Reviewing mutations in a minibinder against a bacterial Panacea domain protein

The surface this binder covers on its target, a bacterial antitoxin SocA-like Panacea domain-containing protein, is a mix of helices and loops. One side is the C-terminal helical stretch, where glutamates lie beside isoleucines and a tyrosine. The other offers lysines, an arginine, serines and more tyrosines. The binder, 72 residues long, meets it with two helices, a loop and the start of a third helix.

Target sequence: MNNPIQFKISHDKTTEVIIWLANMKPGIDIYHVAKVLFYADKMHINKYGRPITGDTYIRMPYGPVPSGLRDLITENSWLSPRQLNQIKNSLIIDKSDNHYKLAATREPDMNYFSKSDIICLKDSLSEYGEMSSDELYNSTHSEKCYYETAPDEKIDYALLIDDDNPAKNEILESMEEISQYIQV

Starting binder sequence: MTSEERLLLRILEHARTLVANGSPATLARFERFLEREIRLLDRAWPDGNDPEAVRVRAGLESILREVRRAAA

Backbone model:
Amino acid sequence: MNNPIQFKISHDKTTEVIIWLANMKPGIDIYHVAKVLFYADKMHINKYGRPITGDTYIRMPYGPVPSGLRDLITENSWLSPRQLNQIKNSLIIDKSDNHYKLAATREPDMNYFSKSDIICLKDSLSEYGEMSSDELYNSTHSEKCYYETAPDEKIDYALLIDDDNPAKNEILESMEEISQYIQV
Amino acid sequence: MTSEERLLLRILEHARTLVANGSPATLARFERFLEREIRLLDRAWPDGNDPEAVRVRAGLESILREVRRAAA
Repeated sequence: MNNPIQFKISHDKTTEVIIWLANMKPGIDIYHVAKVLFYADKMHINKYGRPITGDTYIRMPYGPVPSGLRDLITENSWLSPRQLNQIKNSLIIDKSDNHYKLAATREPDMNYFSKSDIICLKDSLSEYGEMSSDELYNSTHSEKCYYETAPDEKIDYALLIDDDNPAKNEILESMEEISQYIQV
Repeated sequence: MTSEERLLLRILEHARTLVANGSPATLARFERFLEREIRLLDRAWPDGNDPEAVRVRAGLESILREVRRAAA
């Protein structure tokens, strides 16, 4: 088996992505945030050859889940005190139900973003942010990376490259190199 | 410092490690990686007018020249 492509997540950048999304769409819930990020990552990979945050996607029943983003929004107990304090100081998270709706309490630090990050996040939010949960479910379950990954397994980043992308082999080789030596 | 600038610094740091300690084969592979990054950047920004892309391209070119000098 080929070694699957995985990256080391930037938790600090992921926090700023969450704040950016919550600022752009107050009340956005964890399910929509996760899928908007997934599609932004897919766009960024296909256009620019790398992910935005380097999150680890897990193949879950309702679609790909960026596990680092999920840990941050759910305030998971294995996060460091610094990470937890960043979340508490930056977001109001409505935990009264399973939706985890978000509101930002500060502006994101734009120094964490490249222009390409913002293009992909805006395009993904525009396309997927207004979809119903059922539409998102159907969209993600049609993704090659979803149906070619076994339940509960890590999604190989190679599977996010569109099969018809003329630069597919160059993107694959770039991600293989970046993932081994350079943190995004 | 933007996300792209941080990535360039990481690429530069890695390049300098390879220049100092890398094998000729590893250095050659990294040279091909830098050339590939420039091609992917040009594909993503074909008009060449975006100021951030111009700066990133210049940074990658500078790193590539450093790697090529070390490989000579």

Every structure and binding outcome here comes from computation, with no experimental measurement behind it. Each mutant is made from, and compared with, the best design so far, called the working design. Mutations always refer to the binder.

The first mutant is L7->F/H14->R, both in helix 1, where L7 rests against target R50 and H14 against target Y181. Applied to this binder, the pair is predicted to benefit binding, and both mutations are carried forward. F7 keeps the R50 contact and also reaches target I178 and I182, while R14 stays on Y181 and binder R10 loses touch with I182. A larger ring covering the isoleucines is a plausible reason, but either mutation could be responsible.

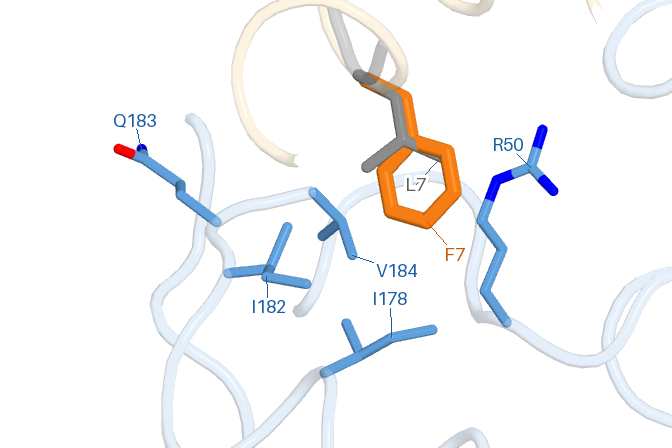
L7->F among target R50, I178 and I182, with the old side chain in gray, the new one in orange and target residues in blue. Each close-up shows one of several predicted models, with close polar atoms joined by dashes; the description keeps to bonds found in a majority of the models.

Next, D50->E lengthens a loop residue that lies against target K115 and forms a salt bridge with it. The predicted result is a gain over the working design, so E50 is kept. The glutamate still touches K115, but the salt bridge is gone, and the contacts do not explain the improvement.

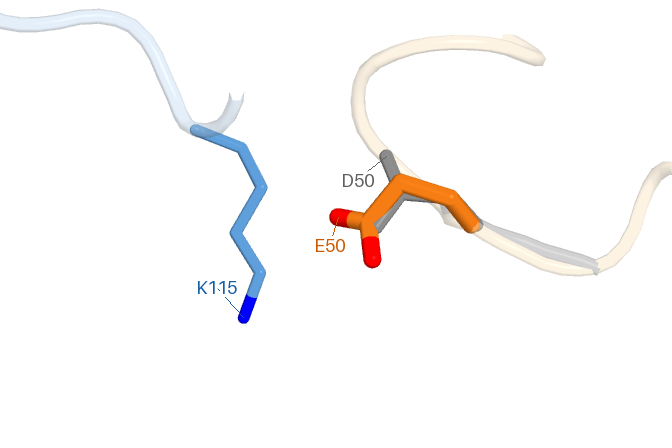
D50->E beside target K115.

L41->N puts a polar side chain at a helix 2 position that has no lasting contact with the target. For this mutant, predicted affinity stays about level, and L41 is retained. The asparagine does not engage the target either, which probably explains the indifference.

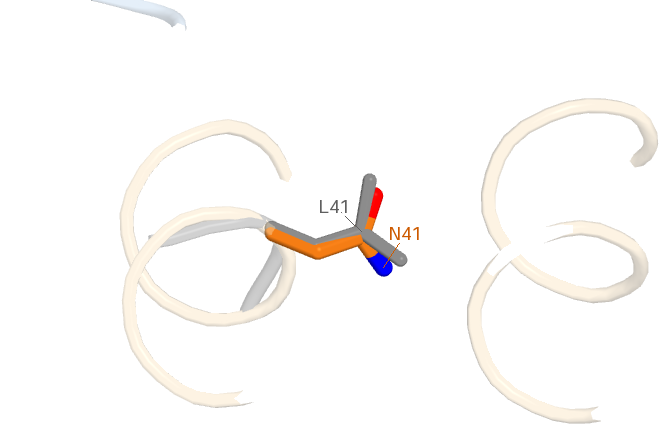
L41->N, with no target residue near enough to be drawn.

F7->L restores the original leucine in place of the ring that spans target R50, I178 and I182. In a word, the prediction is neutral, and F7 stays. Leucine touches only R50, and binder R10 loses a hydrogen bond to the backbone of target V184, while binder W45 picks up target S116. The ring's extra reach seems to add little here, so the first mutant's gain cannot be assigned to F7 alone.

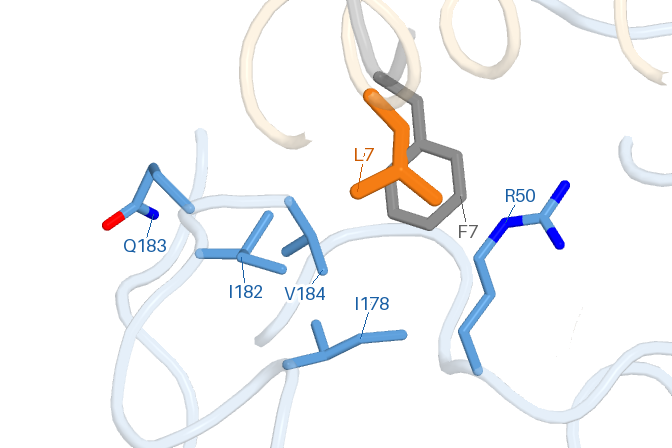
F7->L near target R50, I178 and I182.

I11->V/F30->V shrinks two hydrophobic residues: I11 in helix 1 sits on target I182, and F30 in helix 2 only grazes target E177 and I182. The pair greatly weakens predicted binding and is dropped. V11 now just brushes I182, and V30 has no persistent contact. Thinner cover over I182 may be the cause, as may looser packing between the binder's own helices, and the two mutations cannot be separated.

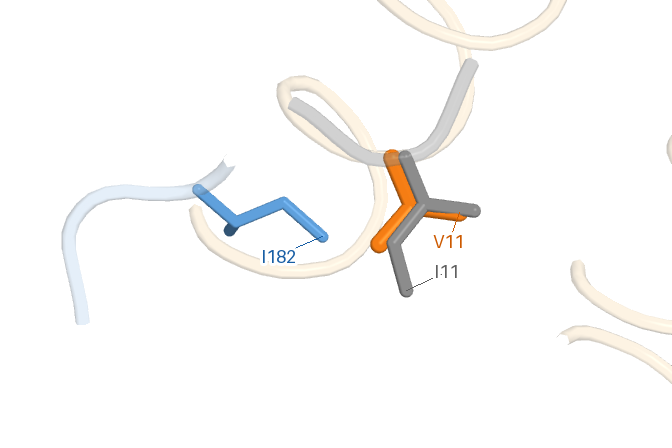
I11->V beside target I182.

F7->Y/F33->L alters the ring at position 7 along with F33, which lies in helix 2 across target S174, E177, I178 and I182. This combination is predicted to be detrimental to binding and is set aside. Y7 keeps R50 and I182 but loses I178, and L33 keeps only E177 and I178. Both cover less of the isoleucine patch, a likely cost that a new salt bridge from binder R36 to target E177 does not repay.

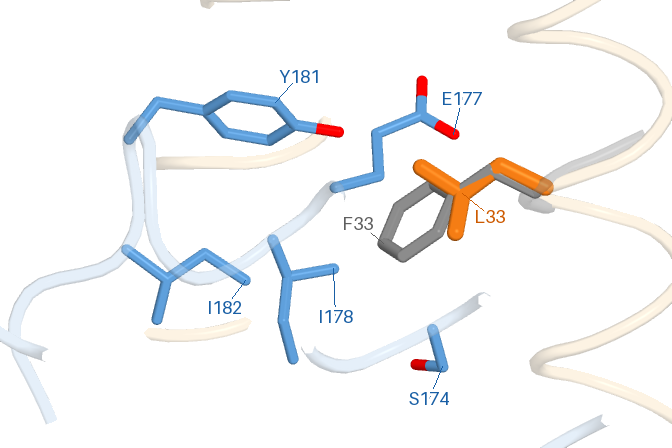
F33->L against target S174, E177, I178 and I182.

R29->K/E50->S changes two charged residues. R29 in helix 2 forms a salt bridge with target E177 and both touches and hydrogen-bonds to target Y181, while E50 leans on target K115. The computed result is a loss relative to the working design, which stands. K29 keeps the salt bridge but leaves Y181, and the short, uncharged S50 hardly reaches K115. Either change could account for the loss.

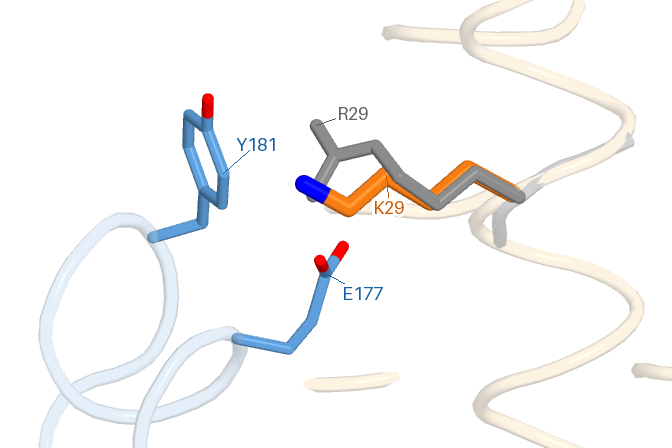
R29->K near target E177 and Y181.

R29->F/F33->Y replaces that same arginine, the partner of target E177 and Y181, and adds a hydroxyl to the ring lying over target I178 and I182. Predicted affinity falls steeply, and neither mutation is kept. The complex can no longer be modelled in a reliable arrangement, so there are no new contacts to read. Burying a hydroxyl against isoleucines could be costly, but that is conjecture, and F29 may contribute.

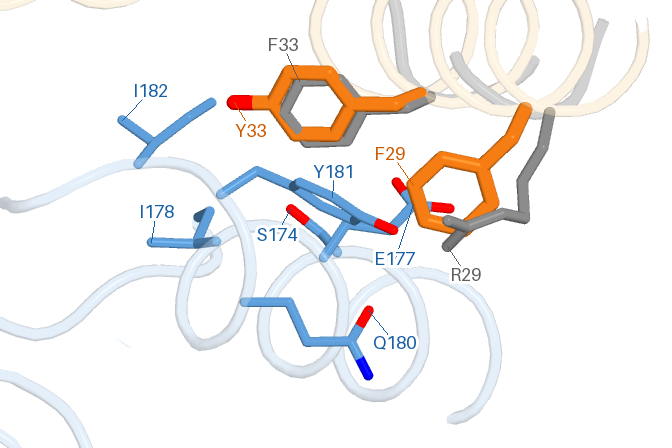
R29->F/F33->Y near target E177, I178, Y181 and I182.

F33->M changes only the ring that spans target S174, E177, I178 and I182. Summed up in a word, the predicted binding is worse, and F33 remains. Methionine holds on to E177 alone, and binder S3 and R10 lose hydrogen bonds to target K13 and the V184 backbone. A flexible chain apparently cannot replace the broad, flat ring over the isoleucines.

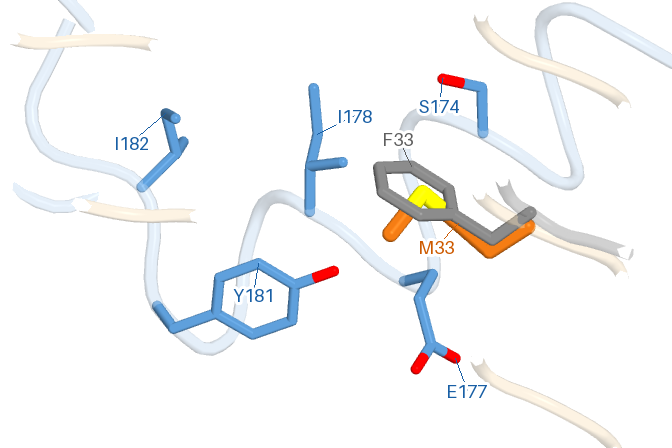
F33->M near target S174, E177, I178 and I182.

E4->A trims a helix 1 residue that forms a salt bridge with target R50 and rests against target S114. The mutation strengthens predicted binding and joins the working design. Alanine makes only faint contact with either residue, but binder S3 gains hydrogen bonds to target D117 and the S114 backbone, and binder W45 reaches target S116. The smaller side chain may let the start of the helix settle more favorably, outweighing the lost charge pair.

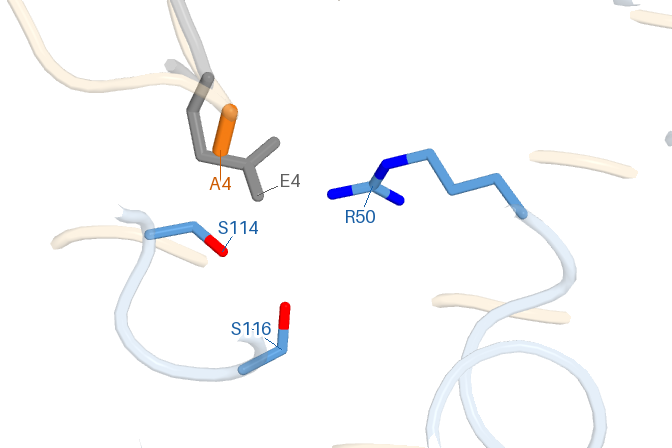
E4->A near target R50, S114 and S116.

R36->F/E37->A removes two polar side chains from helix 2. R36 lies along target E170 and E173, forming a salt bridge with the latter, and E37 hydrogen-bonds to target S174. The pair is predicted to be very detrimental to binding and is discarded. F36 touches target A167, E170, I171 and S174, A37 has no stable partner, and binder S3 trades its hydrogen bonds for others. The added ring contact probably cannot replace polar pairing on this acidic stretch, though neither mutation is tested alone.

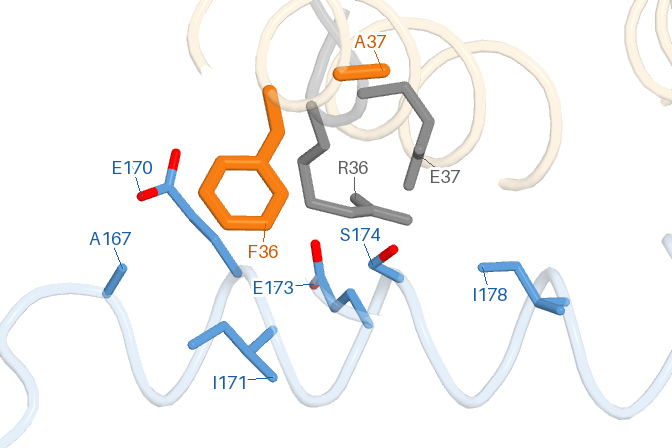
R36->F/E37->A along target E170, I171, E173 and S174.

E52->Y sits in helix 3, where the glutamate touches target S114 and hydrogen-bonds to the backbone of target K115. The modelled result is a large loss of binding, so E52 stays. Tyrosine contacts both residues and hydrogen-bonds to target R50, but the backbone bond disappears, as do the bonds from binder S3 to target D117 and binder R29 to target Y181. A carboxylate likely suits this backbone site and its basic neighbors better than a bulky ring does.

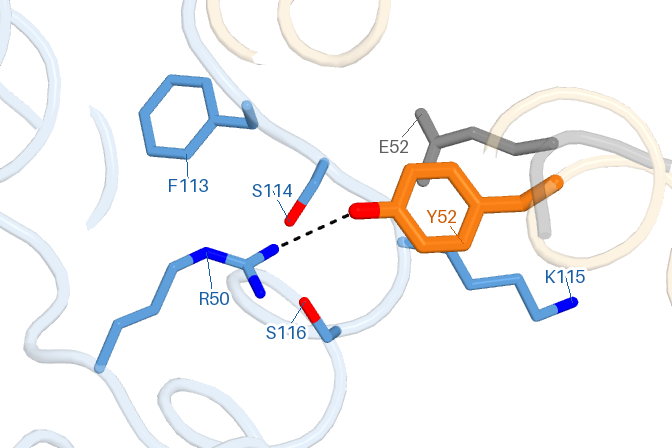
E52->Y near target R50, S114 and K115.

F7->N puts a small amide in place of the ring over target R50, I178 and I182. Predicted affinity falls, and the working design is unchanged. N7 only skims I182, binder R14 loses the contact it has by now with I182, and binder S3 gives up its bonds to target S114 and D117. Since leucine is tolerated in an earlier background, the position seems to need hydrophobic bulk more than a ring specifically.

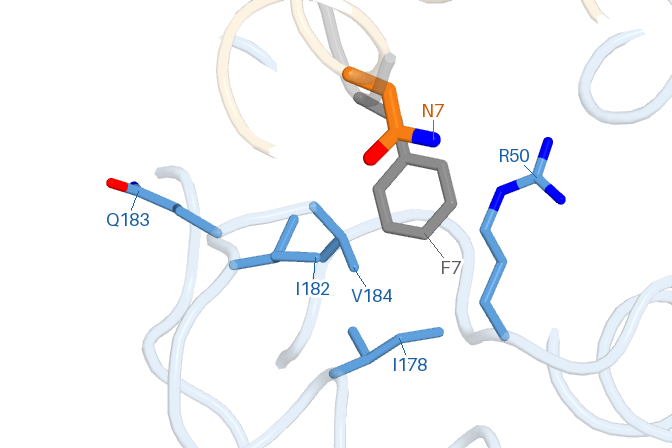
F7->N near target R50, I178 and I182.

F33->L/E50->D shrinks the ring over the target's isoleucines and shortens the acid lying against target K115. The one-word prediction is worse, and both mutations are left behind. D50 regains the K115 salt bridge, while L33 misses target I182, as do binder I11 and R14, although binder R10 now touches it. Poorer cover of I182 fits the other losses at position 33, but aspartate has also trailed glutamate at position 50, so both may contribute.

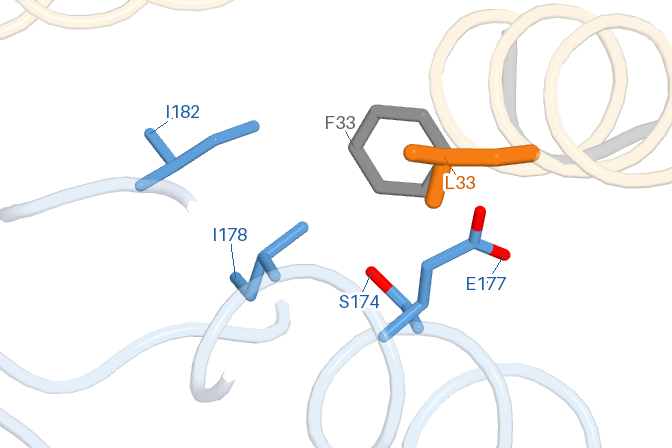
F33->L against target S174, E177, I178 and I182.

I11->F enlarges the helix 1 residue that sits on target I182. It weakens predicted binding and is not adopted. F11 still touches I182, but binder F7 loses target I178 and binder R14 loses I182. The ring probably crowds its neighbors, which suggests that fit matters more here than added hydrophobic area.

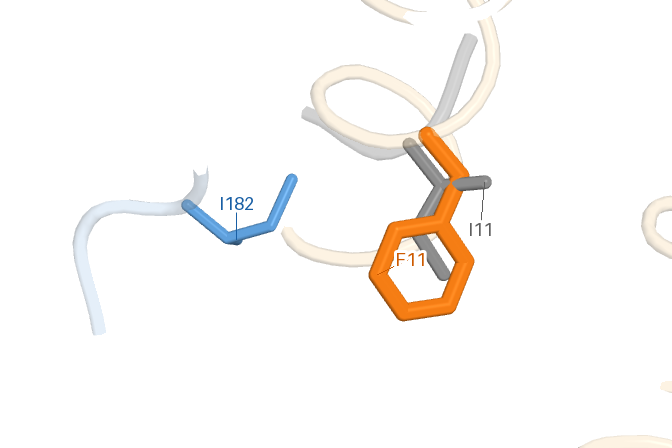
I11->F beside target I182.

R29->K now comes alone, replacing the arginine that pairs with target E177 and hydrogen-bonds to target Y181. It is predicted to be neutral for binding, and R29 is retained. Lysine keeps the salt bridge and loses the hydrogen bond, which therefore looks dispensable. This points toward E50->S as the cause of the earlier R29->K/E50->S loss, although the working design has since gained A4.

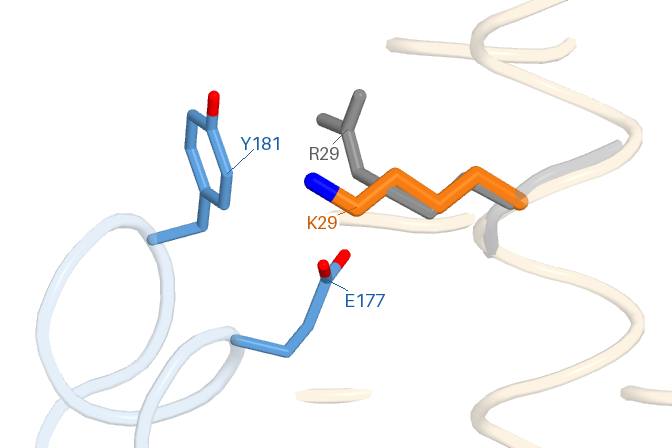
R29->K near target E177 and Y181.

R29->E reverses the charge of the same partner of target E177 and Y181. The computed result is rough parity with the working design, which keeps its arginine. E29 sits close to the like-charged E177 with neither original interaction, while binder S3 gains a backbone hydrogen bond to target F113. Even the salt bridge appears to count for little, perhaps because water screens charges at this spot.

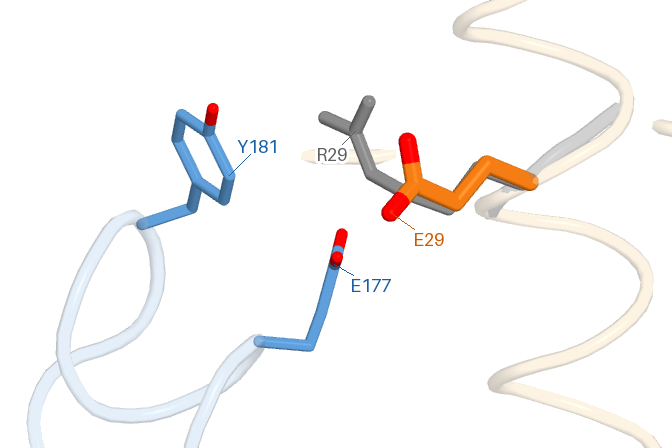
R29->E near target E177 and Y181.

R39->F replaces a helix 2 arginine that forms a salt bridge with target E170. Predicted affinity stays about level, and R39 remains. The ring lies against E170, and binder S3 and R43 gain hydrogen bonds to the backbone of target F113 and N46, respectively. Either these contacts offset the lost salt bridge, or it contributes little to begin with.

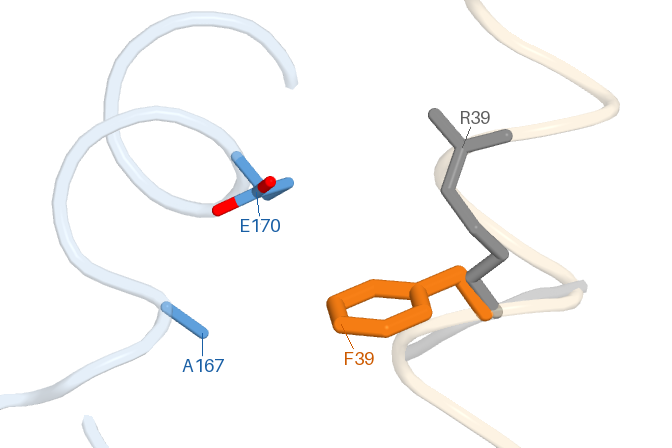
R39->F near target A167 and E170.

The best design overall carries E4->A/L7->F/H14->R/D50->E. It is predicted to bind far better than the starting binder, and its interface is modelled with confidence.

Final binder sequence: MTSAERFLLRILERARTLVANGSPATLARFERFLEREIRLLDRAWPDGNEPEAVRVRAGLESILREVRRAAA

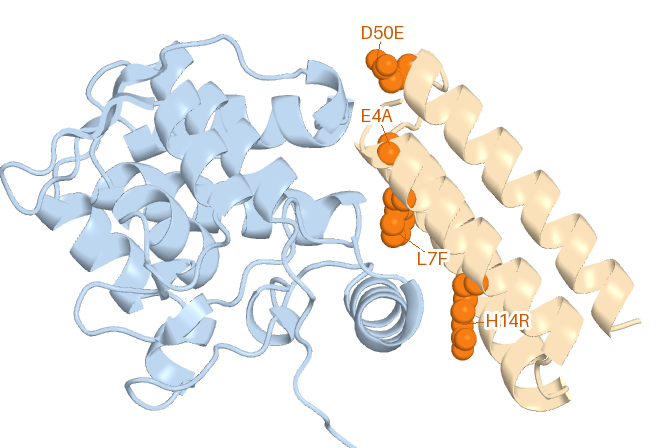
The whole final complex, with the target in pale blue, the binder in pale orange and side chains that differ from the start as orange spheres.

The predictions favor a binder that covers target I178 and I182 with closely fitted hydrophobic side chains: phenylalanine at 33, isoleucine at 11, and phenylalanine or leucine at 7. Methionine at 33, phenylalanine at 11 and asparagine at 7 each lose ground alone and are best avoided. R14 is worth keeping beside target Y181, though it is never tested by itself.

Around target S114 and K115, the predictions favor a small alanine at binder position 4, glutamate over aspartate at 50, and glutamate over a bulky tyrosine at 52. Along the target's acidic helix, they favor keeping binder R36 and E37, at least as a pair, facing E173 and S174. Binder L40, A44 and W45 also touch the target, but their importance is untested. Positions 29, 39 and 41 tolerate the single mutations tried, and a salt bridge is a poor guide to a residue's value here: those at binder positions 4, 29, 39 and 50 can each be given up with no predicted loss.